Designing a minibinder for an ACT domain-containing protein

How can a small protein cover a surface where greasy side chains, charged groups and the open backbone of a strand lie side by side? Burying hydrocarbon is generally favorable, but polar groups that lose their water need new partners. That is the problem posed by this site on an ACT domain-containing protein from Verrucomicrobiota.

The target sequence is: MAARAIAARRPDLVKQFSVFTANKMGRLHDLISLLSTHNVDVIALTILDTTDSSIIRLVTDDPERARELLYTNEFAFTESDLLVVELDSATELNRLMSALLEAEININYLYSFIPHPHGKSILAMSMEDGDIAETVLRRHQFRILRQSDISR

The starting binder, 92 residues long, is: QTIYELVLESSKQGTEDSIFIAELQFKEDYLVVYFLLYYGGELSEKNVKEFKDYVKEKYEKFAKENNYEAEIKFTQKSPYSISAIVELRKIH

All structures and binding effects here are computed estimates that only experiments could confirm. Each variant is compared with the baseline, the best design so far, and an edit is carried forward only where stated.

Binder E5, in the first helix, rests against target A90 and N94 and hydrogen-bonds to N94. If the budget covers only improvements, does E5->D qualify? It doesn't; predicted binding goes down. Aspartate keeps the hydrogen bond but loses the packing, probably because it is one carbon shorter.

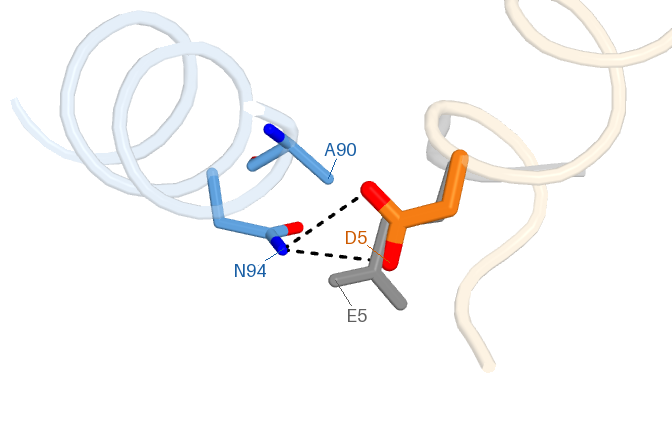
The binder edit E5->D is shown with the old side chain in gray, the new one in orange, and target A90 and N94 in blue. The close-ups each come from a single predicted structure, whose polar contacts are dashed; some don't hold up in repeat predictions, and the text doesn't count them.

Is E5->T, which replaces the same glutamate beside target A90 and N94, worth pursuing? Not for binding, which is predicted to stay about the same. Threonine loses the hydrogen bond but still touches A90. Taken with aspartate, this suggests that packing matters here at least as much as that bond.

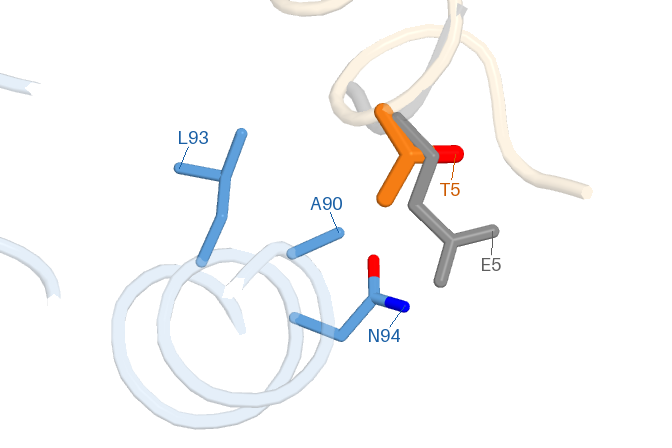
Binder E5->T is shown with target A90, L93 and N94.

Binder Y38, on the second strand, lies against target L28, H29 and I32 and hydrogen-bonds to H29. Does Y38->F disrupt association? Yes, modelled association weakens. The hydrogen bond and the I32 contact disappear, and binder Y80 no longer touches H29. The missing hydroxyl probably helps seat the ring against this target helix.

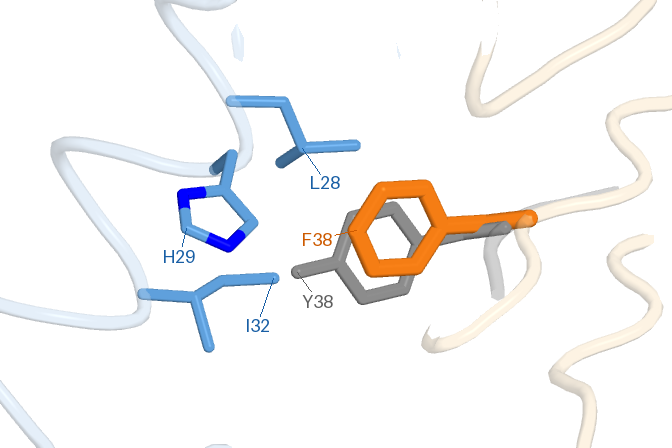
Binder Y38->F is shown with target L28, H29 and I32.

Binder Q25, on the first strand, only grazes target N108 and Y109. If we make Q25->L, do we lose affinity? Yes, predicted affinity falls sharply. Leucine grazes the same pair, so the contacts do not explain the drop. A greasy side chain may be poorly suited to a spot that offers it so little packing.

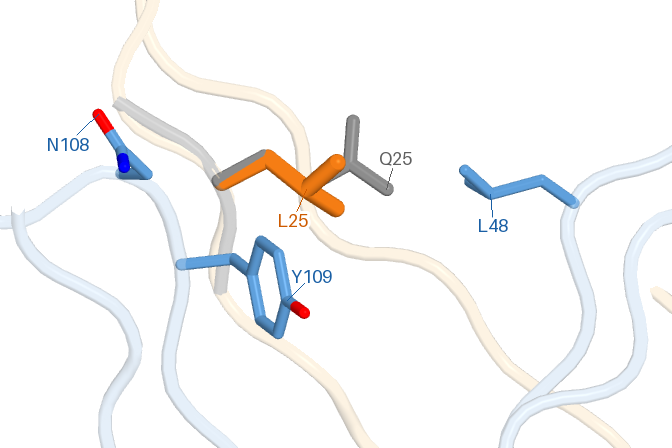
Binder Q25->L is shown with target L48, N108 and Y109.

Binder L24 nestles against target L110, and their backbones share a hydrogen bond. Does L24->M improve or worsen binding? Neither; it looks neutral in the prediction. Methionine keeps both interactions, while binder K77 gains a hydrogen bond to the backbone of target T50. A flexible nonpolar side chain of similar size seems an adequate substitute.

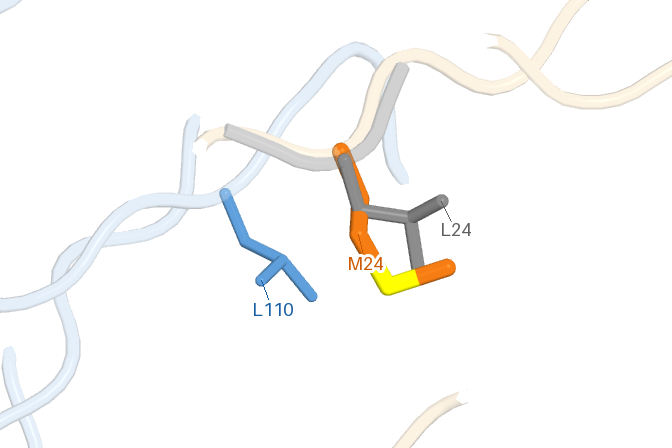
Binder L24->M is shown with target L110.

L24->G removes the binder side chain that meets target L110. Does it qualify as an improvement? It doesn't; predicted binding drops steeply. The variant cannot be placed reliably on the target, so its contacts are unknown. Glycine probably sacrifices the packing and loosens the strand that supplies the backbone hydrogen bond.

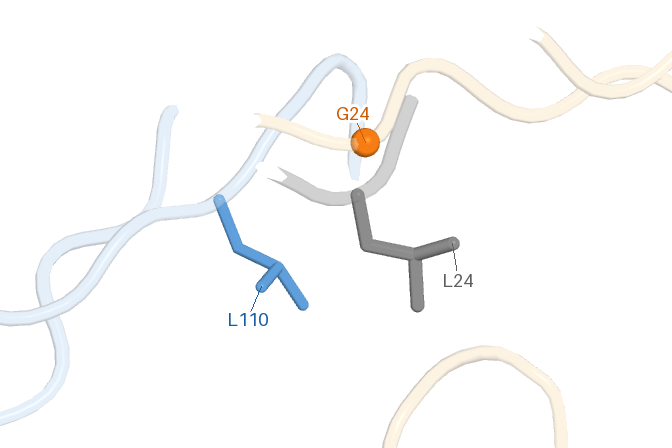
Binder L24->G is shown with target L110.

Given how lightly binder Q25 brushes target N108 and Y109, is Q25->N worth pursuing? Yes, it is predicted to bind better, and it becomes the baseline. Asparagine settles against Y109, while binder Y34 shifts from target I47 to L48. The shorter amide may fit the ring more closely while keeping the position polar.

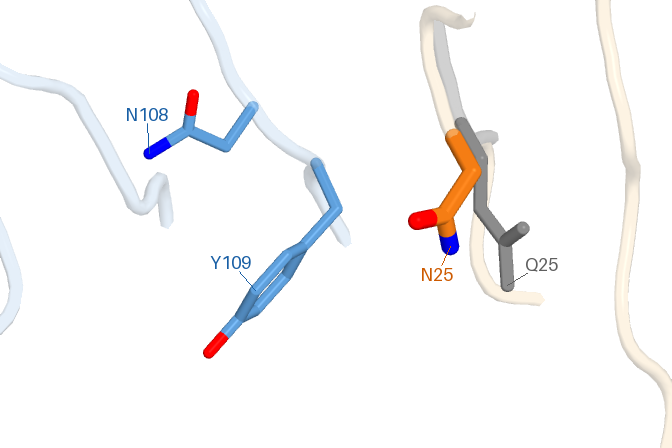
Binder Q25->N is shown with target N108 and Y109.

With binder N25 now resting on target Y109, does N25->I disrupt association? Yes, computed association is weaker. Isoleucine only skims target N108 and Y109. Binder Y34 returns from target L48 to I47, and binder E5 picks up contact with target A90. Like the leucine result, this suggests that the position prefers an amide to a branched hydrocarbon.

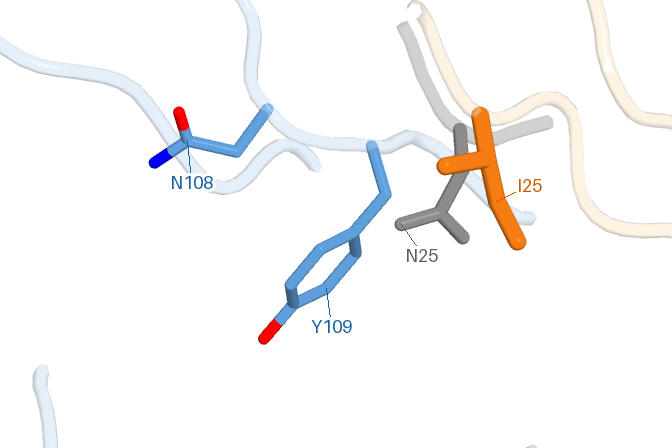
Binder N25->I is shown with target N108 and Y109.

Binder S83, on the fourth strand, hydrogen-bonds to target D49. If we make S83->T, do we lose affinity? No, we are predicted to gain it, and T83 joins N25 in the baseline. The hydrogen bond persists, and no new contact accounts for the gain. Threonine generally favors strands, so it may hold the hydroxyl more steadily.

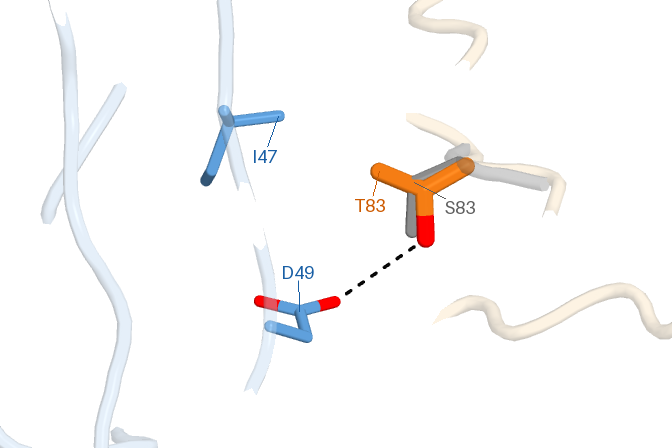
Binder S83->T is shown with target I47 and D49.

Binder E23 forms a salt bridge with target R57, hydrogen-bonds to T46, and lies against T46, Y109 and Y111. Does E23->L improve or worsen binding? It greatly worsens predicted binding. No trustworthy arrangement of the complex emerges. Leucine can replace neither polar interaction, which likely leaves R57 and T46 without a partner.

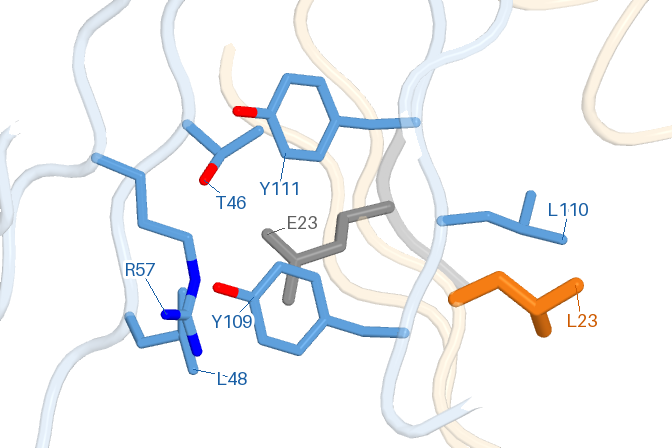
Binder E23->L is laid onto the earlier design's pose, with target T46, L48, R57, Y109, L110 and Y111.

In the baseline carrying N25 and T83, binder Y38 still touches target L28, H29 and I32 and hydrogen-bonds to H29. Does Y38->F earn a place in the budget here? It doesn't; predicted binding goes far down. Phenylalanine keeps L28 and I32 but loses H29 altogether. The hydrogen bond is lost in both backgrounds, which points to the hydroxyl as the likely cause.

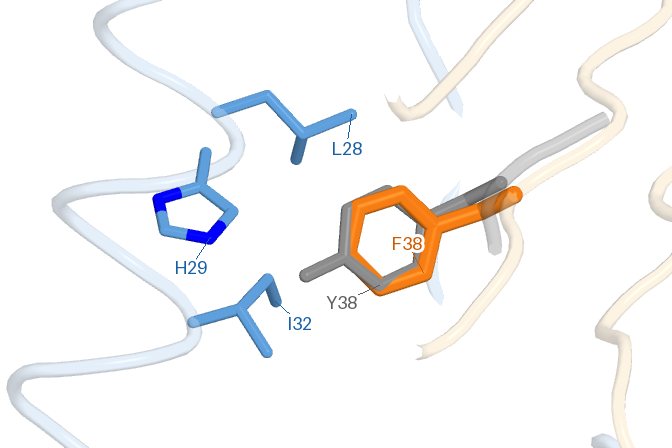
Binder Y38->F is shown with target L28, H29 and I32.

Binder E5 sits against target A90 and N94, with a hydrogen bond to the latter. Is E5->F worth pursuing? No, it is expected to bind far worse. Its position on the target is uncertain, but a bulky ring may crowd a space between helices that accommodates glutamate or threonine.

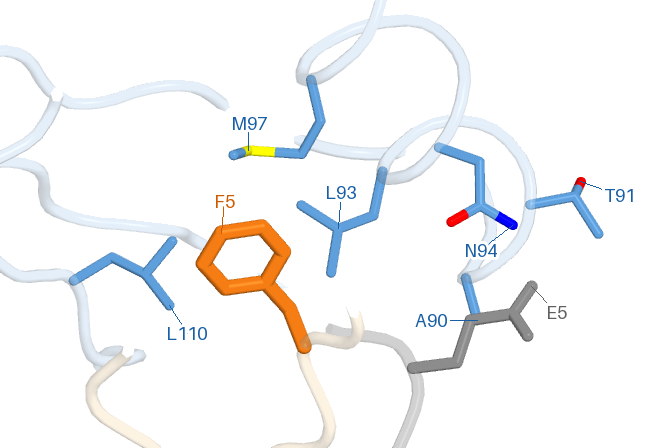
Binder E5->F is laid onto the earlier design's pose, with target A90, T91, L93, N94, M97 and L110.

Binder P79, in a loop, leans on target M25. Does P79->F disrupt association? No, modelled association is essentially unaffected. Phenylalanine also touches M25 and finds no further partner, so its extra surface apparently adds little.

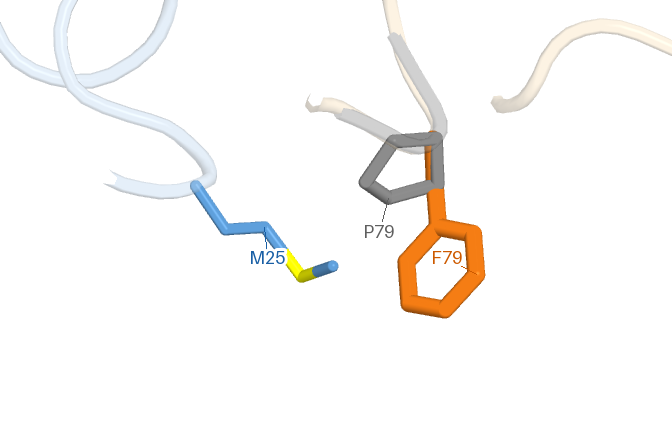
Binder P79->F is shown with target M25.

Binder L24 still meets target L110 through both packing and a backbone hydrogen bond. If we make L24->F, do we lose affinity? Yes, computed affinity falls. Both interactions survive, but contacts along the binder's first helix change. Binder Y4, V7 and L8 gain contacts with target N94, L93 and S89, respectively. Meanwhile binder L8 leaves target S121, and binder E5 and S11 lose their hydrogen bonds to target N94 and S112. The rigid ring may nudge the helix in a way that methionine does not.

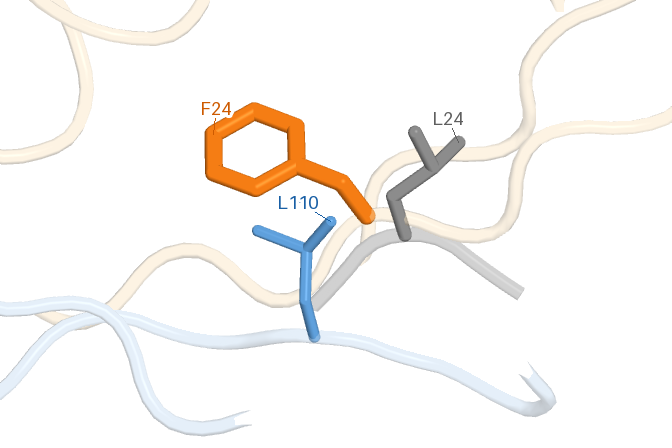
Binder L24->F is shown with target L110.

Binder I21, on the first strand, presses against target L45 and T46. Does I21->G improve or worsen binding? It greatly improves predicted binding and enters the baseline. Glycine hardly reaches either residue, but binder I19, E23 and T83 gain packing against target L45, R57 and D49, respectively. Removing the bulky side chain may let the surrounding surfaces sit closer together.

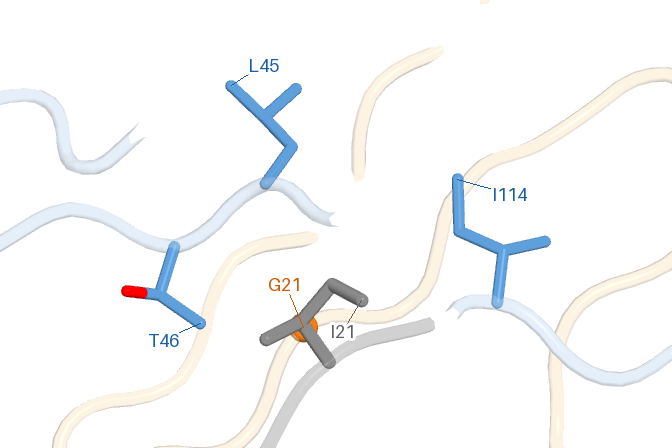
Binder I21->G is shown with target L45, T46 and I114.

The best design overall carries I21->G, Q25->N and S83->T. It is predicted to bind far better than the starting binder, and its interface is modelled with confidence.

Its sequence is: QTIYELVLESSKQGTEDSIFGAELNFKEDYLVVYFLLYYGGELSEKNVKEFKDYVKEKYEKFAKENNYEAEIKFTQKSPYSITAIVELRKIH

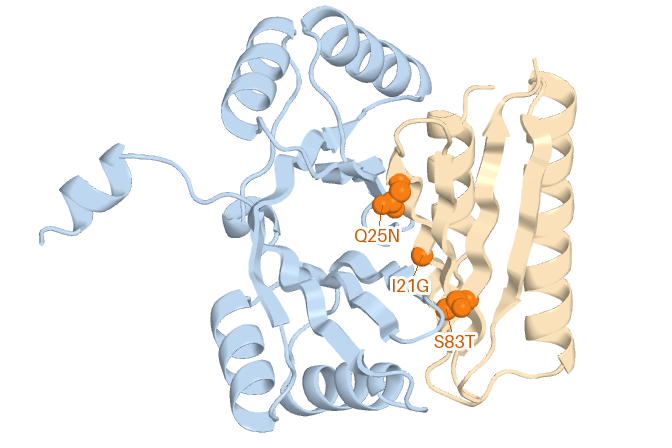
The whole final complex is shown with the target in pale blue, the binder in pale orange, and the side chains that differ from the start as orange spheres.

What does this target want from a binder? The predictions favor a first strand that pairs with the target's backbone, with binder L24 and F26 hydrogen-bonding to target L110 and N108. Along that binder strand, they favor glycine at 21, glutamate at 23 to meet target R57 and T46, leucine or methionine at 24, and asparagine at 25 against target Y109. Elsewhere they favor two binder hydroxyls: tyrosine at 38 for target H29, and threonine at 83 for target D49. The binder's first helix adds Y4 and L8 against target L93, though neither is tested by an edit. Binder position 5 accepts glutamate or threonine, and 79 accepts proline or phenylalanine.

The predictions argue against adding hydrocarbon to the binder indiscriminately: they disfavor leucine at 23, leucine or isoleucine at 25, and phenylalanine at 5, 24 or 38. Trimming is just as dependent on position, since glycine is favored at 21, while glycine at 24 and aspartate at 5 both cost predicted affinity.